Q: The target is a hydrolase from Methylococcales: MLFRKNTDYQLSRLLLPLVVVLFSGCASTPEPKTSAVGSYNSASPTVDYALRLQGAPYRFGKDNPQEGFDCSGFVRHVYEHQGVHLPRTVAEMADALTPVPKNQAHPGDLVFFNTTGKPFSHVGIYVKDDKFVHAPSQRTGRVSVSSLKNSYWEKRFIAVRRP

The starting minibinder is: MVLTELKFKFDEENLKAIEEFLEEVENDDDEEEMLGLQDDNGNYLEIAYERKKGTFELWENNAPVYEVDFETMKKSFEEAKEEYEKQ

This is the structural model for those sequences.
């Protein structure tokens, strides 16, 4: 059996119109206008732009919205949009940037992980409330928000660095 | 089979990473586990495990290539390790 593709990785797009309408009651506070699903209001233009790229495809070796992104390609692209040039690879970014204590992370800071057995093999952009936005993997398939409190990411967390 | 049929070329470091990943999958309760690897030829291999399904999904160079259960993955890993050691 060579391949069986699981449709679960395409899930959020196909269900958003129906689920958002049916479950909008969870955001039933009188907050008037912000879309609750996949949207985080922030004071950071960097984070705002990063969040607008949610749903863009993951593509290893790519760094643009048309073709897609790998993890460092996504981060580099977001910061270039803000006029800041970052190195292309995760390791180079980590080496070039100022360390920040985890409990002092600010929106726009970079969060680094070990996902390959090597330190500094994955990167995302801190949003707020222990959330970060990234191009996570081929299987997940798209730019999305994950939590630093999720056990997979918590166990692999290495550092916060500030562009 | 499976790993030995990939374009991805294994080295000692990547094989060790897979071994540790399989131990983590066997000994952990996380619903999803993922390992990403690069070889020296620019190939990218992603191995993802979903505990509810009990299967690994293998993605190579932005394409899904295999879905296999744990025992098949272990057997495939031992074959890939043997093949590497004969070189």
């Amino acid at each position: 059996m060579l391949f069986r593709k699981n449709t679960d990785y395409q899930l959020s797009r196909l269900l958003l119109p129906l689920v958002v309408v049916l479950f909008s009651g969870c955001a039933s506070t009188p907050e008037p206008k912000t879309s609750a699903v996949g949207s985080y209001n922030s004071a950071s233009p960097t984070v705002d732009y990063a969040l607008r790229l949610q749903g863009a495809p993951y593509r290893f070796g790519k760094d643009n919205p048309q073709e897609g992104f790998d993890c460092s390609g996504f981060v580099r692209h977001v910061y270039e949009h803000q006029g800041v040039h970052l190195p292309r690879t995760v390791a180079e970014m980590a080496d070039a940037l100022t360390p920040v204590p985890k409990n002092q992370a600010h929106p726009g800071d970079l969060v680094f992980f070990n996902t390959t057995g090597k330190p500094f093999s994955h990167v995302g952009i801190y949003v707020k409330d222990d959330k970060f936005v990234h191009a996570p993997s081929q299987r997940t398939g798209r730019v999305s928000v994950s939590s630093l409190k999720n056990s997979y990411w918590e166990k692999r967390f290495i550092a916060v660095r500030r562009p | 089979m499976v790993l030995t049929e990939l374009k991805f070329k294994f080295d000692e470091e990547n094989l060790k990473a897979i071994e540790e990943f399989l131990e983590e999958v066997e000994n952990d309760d996380d619903e999803e586990e993922m390992l990403g690897l690069q070889d020296d030829n620019g190939n990218y291999l992603e191995i993802a495990y979903e505990r509810k399904k009990g299967t690994f999904e293998l993605w190579e160079n932005n394409a899904p290539v295999y879905e296999v259960d744990f025992e098949t993955m272990k057997k495939s890993f031992e074959e890939a390790k043997e093949e590497y050691e004969k070189q």

A: Every structure and outcome here comes from computational prediction, with nothing measured in an experiment.

Q: Binder Asn62 sits in a loop against the target's Arg59 and Phe60. It hydrogen-bonds to the Phe60 backbone and, through its own backbone, to target Gln138. What does N62I do?

A: Predicted binding is reduced, so Asn62 stays. The variant has no reliable placement on the target. Isoleucine's side chain cannot form hydrogen bonds, so the loop probably loses a polar anchor.

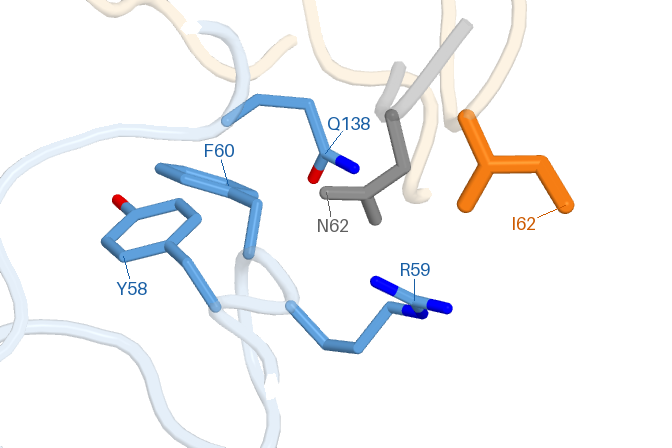
N62I, with the old side chain in gray, the new one in orange, and target Tyr58, Arg59, Phe60 and Gln138 in blue. Only one of the repeated predictions is pictured each time, with dashes for its possible hydrogen bonds; only those that persist from model to model count as bonds in the text.

Q: Glu33, in the binder's first strand, forms a salt bridge with target Arg156. What about E33Q?

A: Predicted binding is essentially unchanged, and the substitution is dropped. The neutral glutamine only grazes target Tyr152 and Arg156, which suggests the salt bridge contributes little.

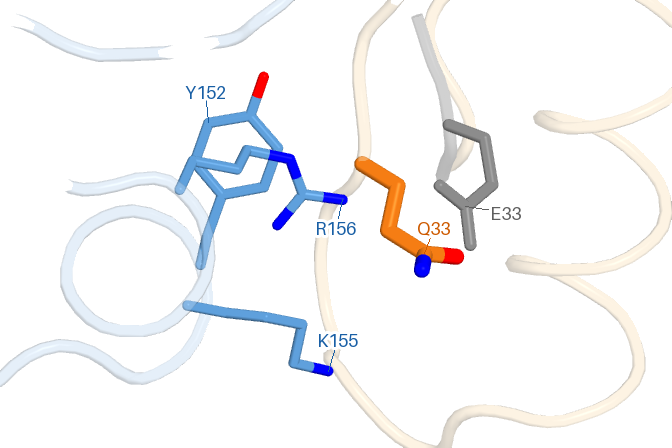
E33Q beside target Tyr152, Lys155 and Arg156.

Q: Glu60, in the binder's third strand, just brushes target Gln138. How does E60I fare?

A: It ranks about the same and is not kept. Isoleucine is equally peripheral, and binder Gln38 loses its contact with target Phe60 at no apparent cost.

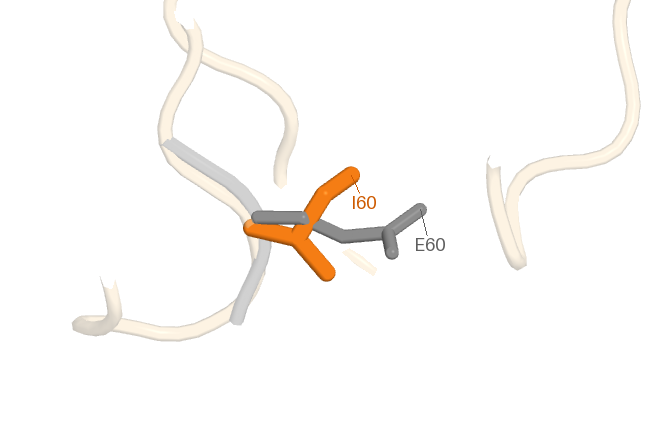
E60I, with no target residue near enough to show.

Q: Glu50, in the binder's second strand, makes a salt bridge with target Arg139. What happens with E50D?

A: Predicted binding is improved, making this the best design so far. Aspartate keeps the salt bridge and also rests against Arg139, so the shorter acid may fit that arginine more snugly. The gain comes even though binder Tyr44 and Asn62 lose contacts with target Gln138.

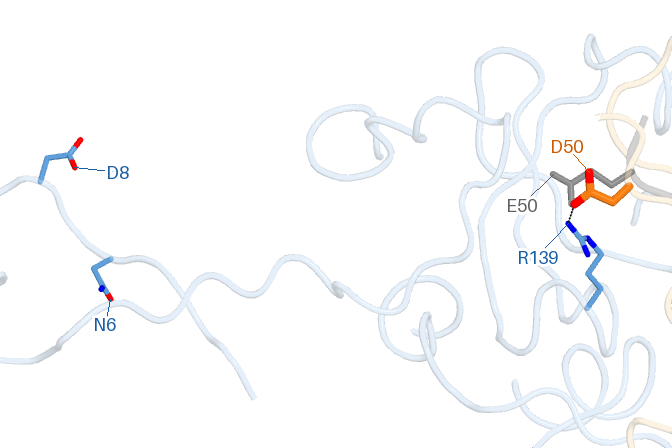
E50D with target Asn6, Asp8 and Arg139.

Q: In the binder's loops, Asp11 has no lasting target contact, Asp28 and Asp30 form salt bridges with target Lys155, and Asp30 hydrogen-bonds to target Ser151. In its first strand, Gln38 lies against target Phe60. What comes of combining D11T, D28S, D30I and Q38E?

A: A large predicted loss, and all four are discarded. No dependable bound arrangement emerges. Removing two acidic partners of Lys155 is a plausible cause, but this variant cannot separate the substitutions.

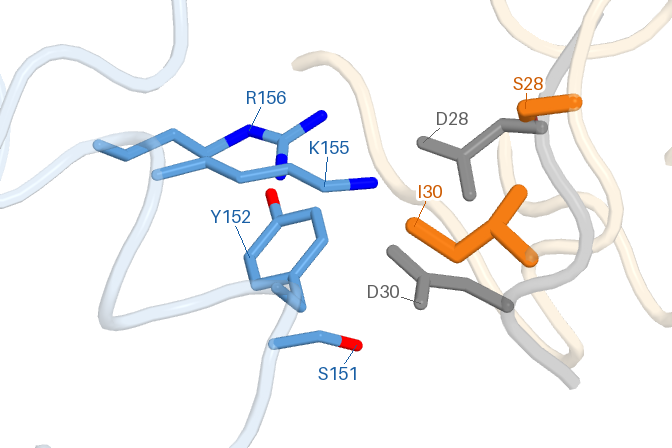
D30I and D28S overlaid on the earlier pose, near target Ser151, Tyr152, Lys155 and Arg156.

Q: Ala17, in the binder's first helix, grazes target Thr116. What does A17T bring?

A: No appreciable change in rank, so alanine stays. Threonine skims target Thr116 and Gly117, probably too lightly to matter. Binder Glu24 picks up a salt bridge with target Lys155, without evident benefit.

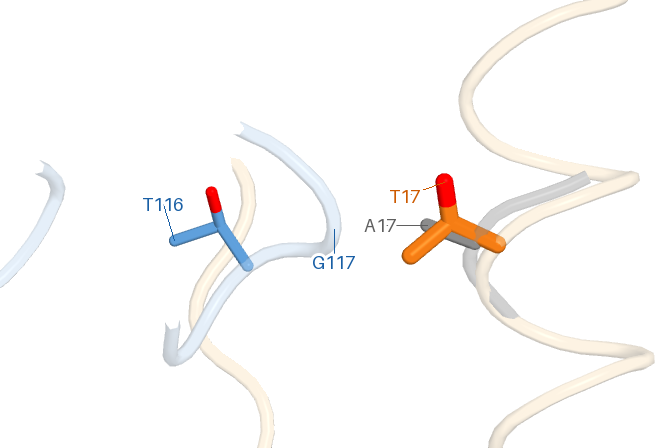
A17T next to target Thr116 and Gly117.

Q: Trp59, in the binder's third strand, rests against target Gln138 and Arg139. How does W59S compare?

A: Predicted binding is about unchanged, and tryptophan is retained. Serine still meets Gln138 but no longer Arg139, so the large ring appears dispensable here.

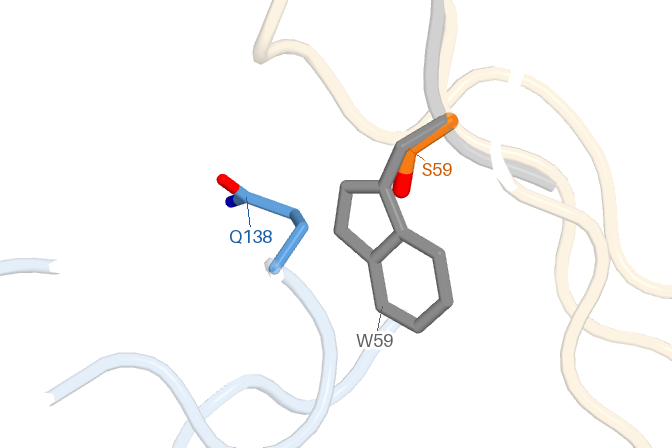
W59S beside target Gln138.

Q: In the binder's first strand, Glu33 pairs with target Arg156, while Met34 touches target Ser137 and Tyr152 and makes a backbone hydrogen bond to the latter. What about E33M with M34F?

A: The pair is expected to enhance affinity greatly and gives the new best design so far. Met33 lies against Tyr152, and Phe34 keeps the old contacts while reaching target Thr115 and Trp153. Binder Gly36 gains a backbone-to-backbone hydrogen bond with Thr115, and binder Asp30 settles against target Ser151 and Tyr152, though binder Asp50 loses its packing with target Arg139.

The likely reason is that nonpolar side chains cover the target's aromatic patch well. Neither substitution appears alone, so the credit belongs to the pair.

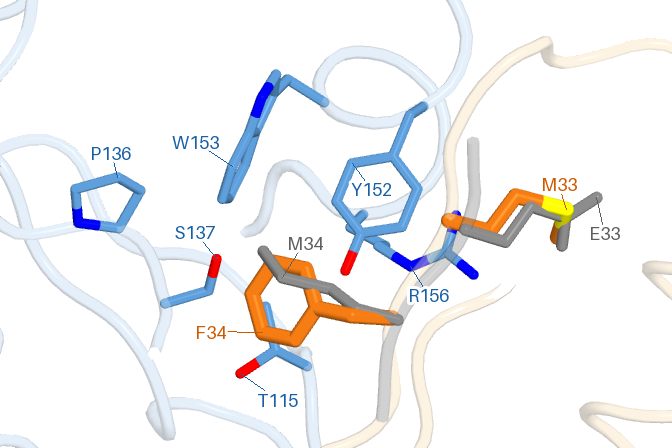
M34F and E33M among target Thr115, Pro136, Ser137, Tyr152, Trp153 and Arg156.

Q: Binder Asp30 now touches target Ser151 and Tyr152, with a hydrogen bond to the serine and a salt bridge to target Lys155. What does D30I do alone?

A: It ranks better and is carried forward. Isoleucine gives up both polar bonds but stays against Ser151 and Tyr152, plausibly extending the nonpolar cover. Binder Glu13 and Glu24 also gain packing against target Lys118 and Lys155, respectively. D30I is part of the earlier four-substitution variant too, so a group's predicted loss need not condemn each member.

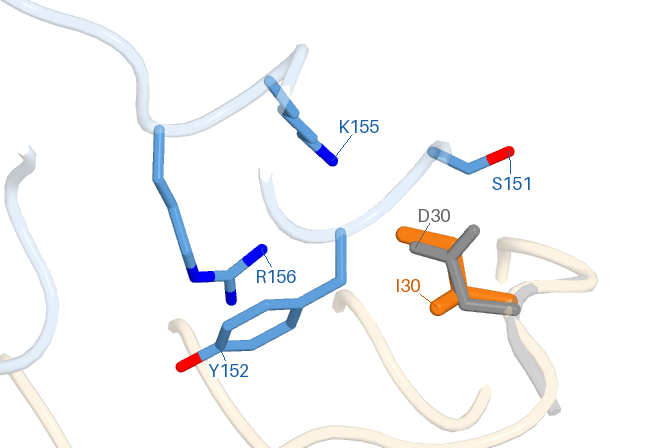
D30I with target Ser151, Tyr152, Lys155 and Arg156.

Q: Binder Gln38 lies against target Phe60. What about Q38E alone?

A: It is predicted to be roughly neutral and is left out. Glutamate keeps that contact, which seems indifferent to the added charge. Binder Tyr66 also meets target Phe3, with no clear benefit.

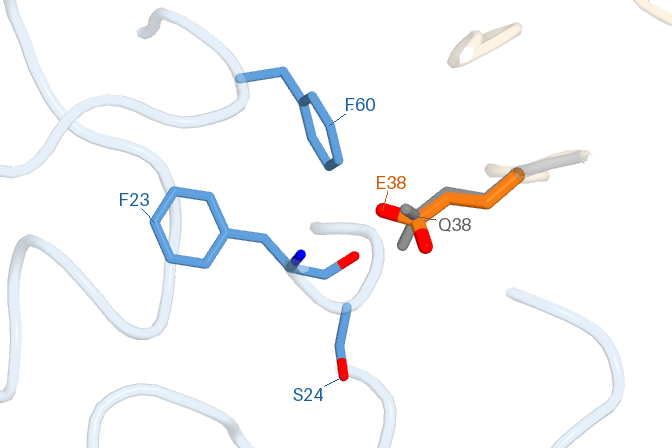
Q38E near target Phe23, Ser24 and Phe60.

Q: Binder Asp28 still forms its salt bridge with target Lys155. How does D28T fare?

A: It is expected to hurt, so Asp28 stays. Threonine makes no lasting target contact, and the missing charge pair probably explains the loss. That also casts suspicion on D28S in the earlier group.

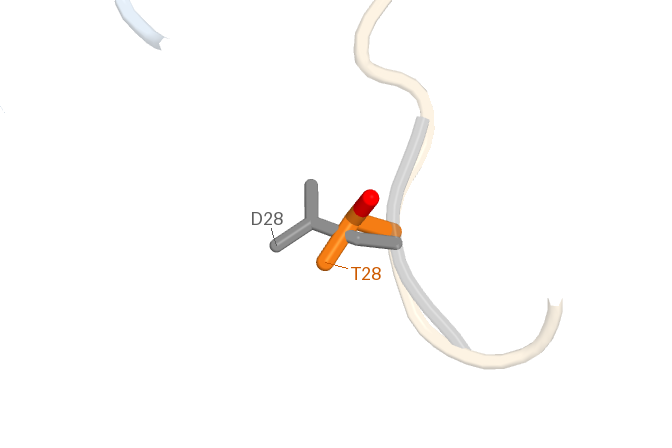
D28T, with no target residue close enough to draw.

Q: Binder Phe34 contacts target Thr115, Ser137, Tyr152 and Trp153, and Tyr44, in the binder's second strand, leans on target Phe60. What follows from F34L with Y44R?

A: The variant ranks far worse and is set aside. Its binding geometry is too uncertain to read contacts from. Both substitutions remove a ring that meets a target aromatic, so poorer packing is likely, but either could be responsible.

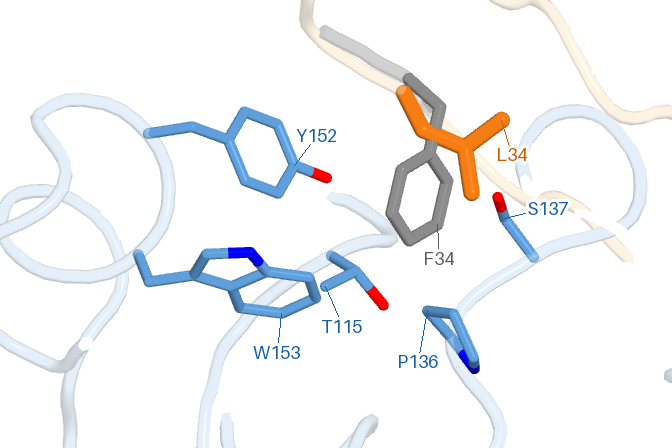
F34L overlaid on the earlier pose, with target Thr115, Pro136, Ser137, Tyr152 and Trp153.

Q: Binder Asp28 pairs with target Lys155, and binder Ile30 covers target Ser151 and Tyr152. The binder's second-strand Ala48 touches target Arg139, and its Trp59 meets target Gln138 and Arg139. What about D28N, I30V, A48E and W59Y together?

A: Predicted binding is sharply reduced, and none is kept. There is no trustworthy model of the complex. Losing the charge at binder position 28 would fit the D28T result, and glutamate might crowd the space alanine occupies, but the individual effects are unresolved.

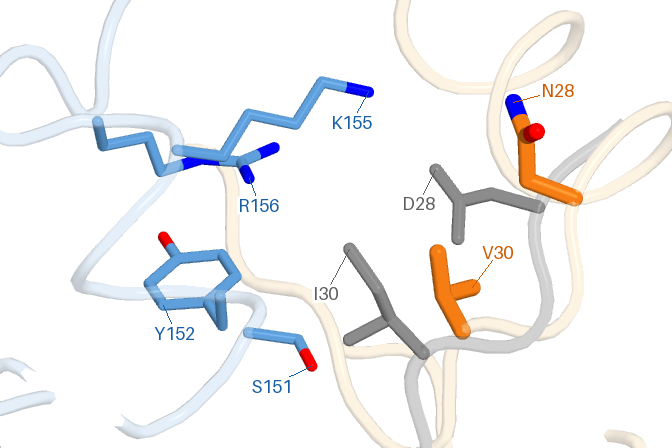
I30V and D28N overlaid on the earlier pose, beside target Ser151, Tyr152, Lys155 and Arg156.

Q: Phe77, in the binder's second helix, has no persistent contact with the target. What does F77Y do?

A: It ranks about level and is not adopted. Tyrosine likewise stays off the interface, probably explaining the indifference. Elsewhere, binder Glu67 gains a salt bridge with target Arg4, while binder Glu13 loses packing against target Lys118.

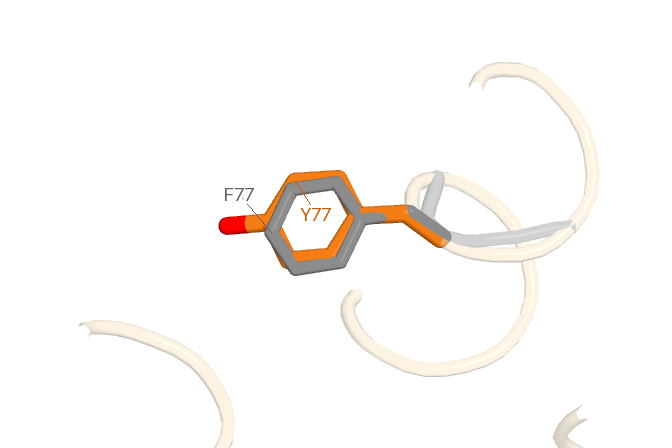
F77Y, with no target residue in drawing range.

Q: The binder's Asn14 in the first helix, Glu60 in the third strand, and Pro64 and Val65 in the fourth all lack consistent target contacts. How do N14L, E60L, P64F and V65H fare together?

A: They give a predicted gain and join the best design so far. Leu60 brushes target Gln138, and the other three still make no lasting contact. Binder Tyr44 and Asn62 regain their contacts with Gln138, but binder Gln38 leaves target Phe60, and binder Lys53 comes near the like charge of target Arg139. These contacts do not clearly explain the gain, which may be indirect.

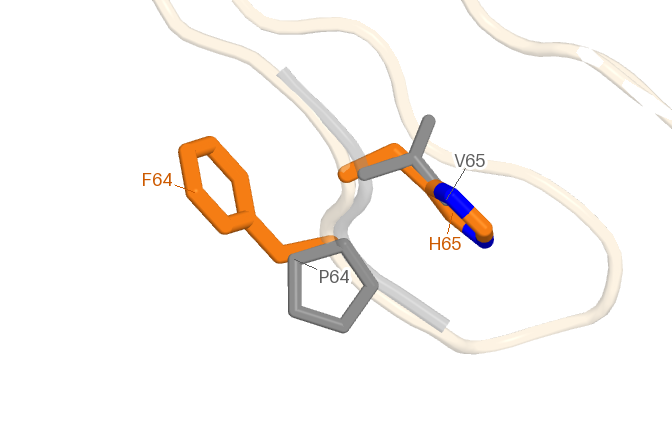
P64F and V65H, with no target residue near enough to show.

Q: Binder Phe34 sits against target Thr115, Ser137, Tyr152 and Trp153, while Leu37, on the same binder strand, grazes target Thr116. What about F34K with L37M?

A: The pair is expected to reduce affinity greatly and is dropped. The variant cannot be placed reliably. A charged lysine on the aromatic patch is the likelier cause, though L37M cannot be excluded.

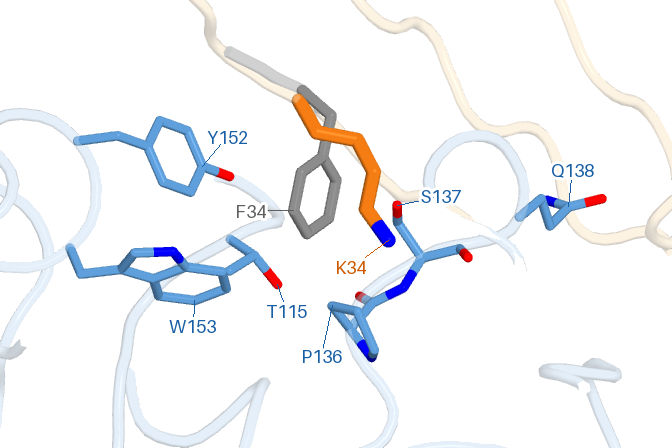
F34K overlaid on the earlier pose, among target Thr115, Pro136, Ser137, Gln138, Tyr152 and Trp153.

Q: Which design is best overall?

A: The one carrying N14L, D30I, E33M, M34F, E50D, E60L, P64F and V65H. It ranks far better than the start, and its interface is predicted with confidence.

Its sequence is: MVLTELKFKFDEELLKAIEEFLEEVENDDIEEMFLGLQDDNGNYLEIAYDRKKGTFELWLNNAFHYEVDFETMKKSFEEAKEEYEKQ

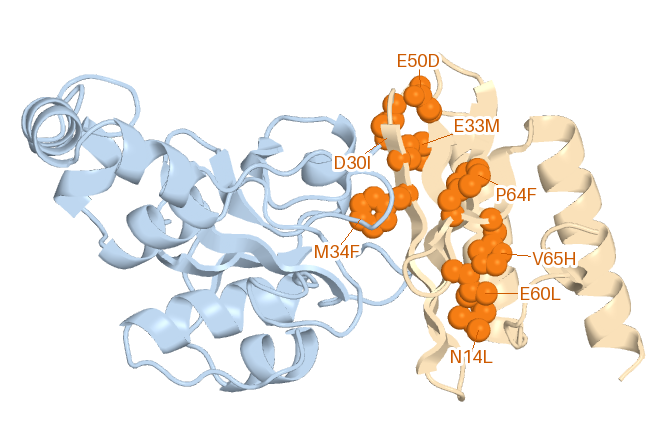
The final complex, with the target in pale blue, the binder in pale orange, and side chains that differ from the start as orange spheres.

Q: What does this target want from a binder?

A: The predictions favor nonpolar cover around target Tyr152 and Trp153, supplied by binder Ile30, Met33 and Phe34, with backbone hydrogen bonds from binder positions 34 and 36. Around that patch, acids meet the target's basic residues: binder Asp28 pairs with Lys155, Glu24 with Lys155 and Arg156, Glu13 with Lys118, and Asp50 and Glu57 with Arg139. The shorter acid is preferred at binder position 50. Near target Phe60 and Gln138, the favored design keeps its hydrogen-bonding Asn62 and aromatic Tyr44, while its Glu46, never varied, bonds to the target backbone at Gln138 and Arg139.

The predictions tolerate the single substitutions tried at binder positions 17, 38, 59, 60 and 77. They argue against removing the charge of binder Asp28 or putting isoleucine in place of Asn62 and, on the evidence of paired substitutions only, against giving up the ring of Phe34.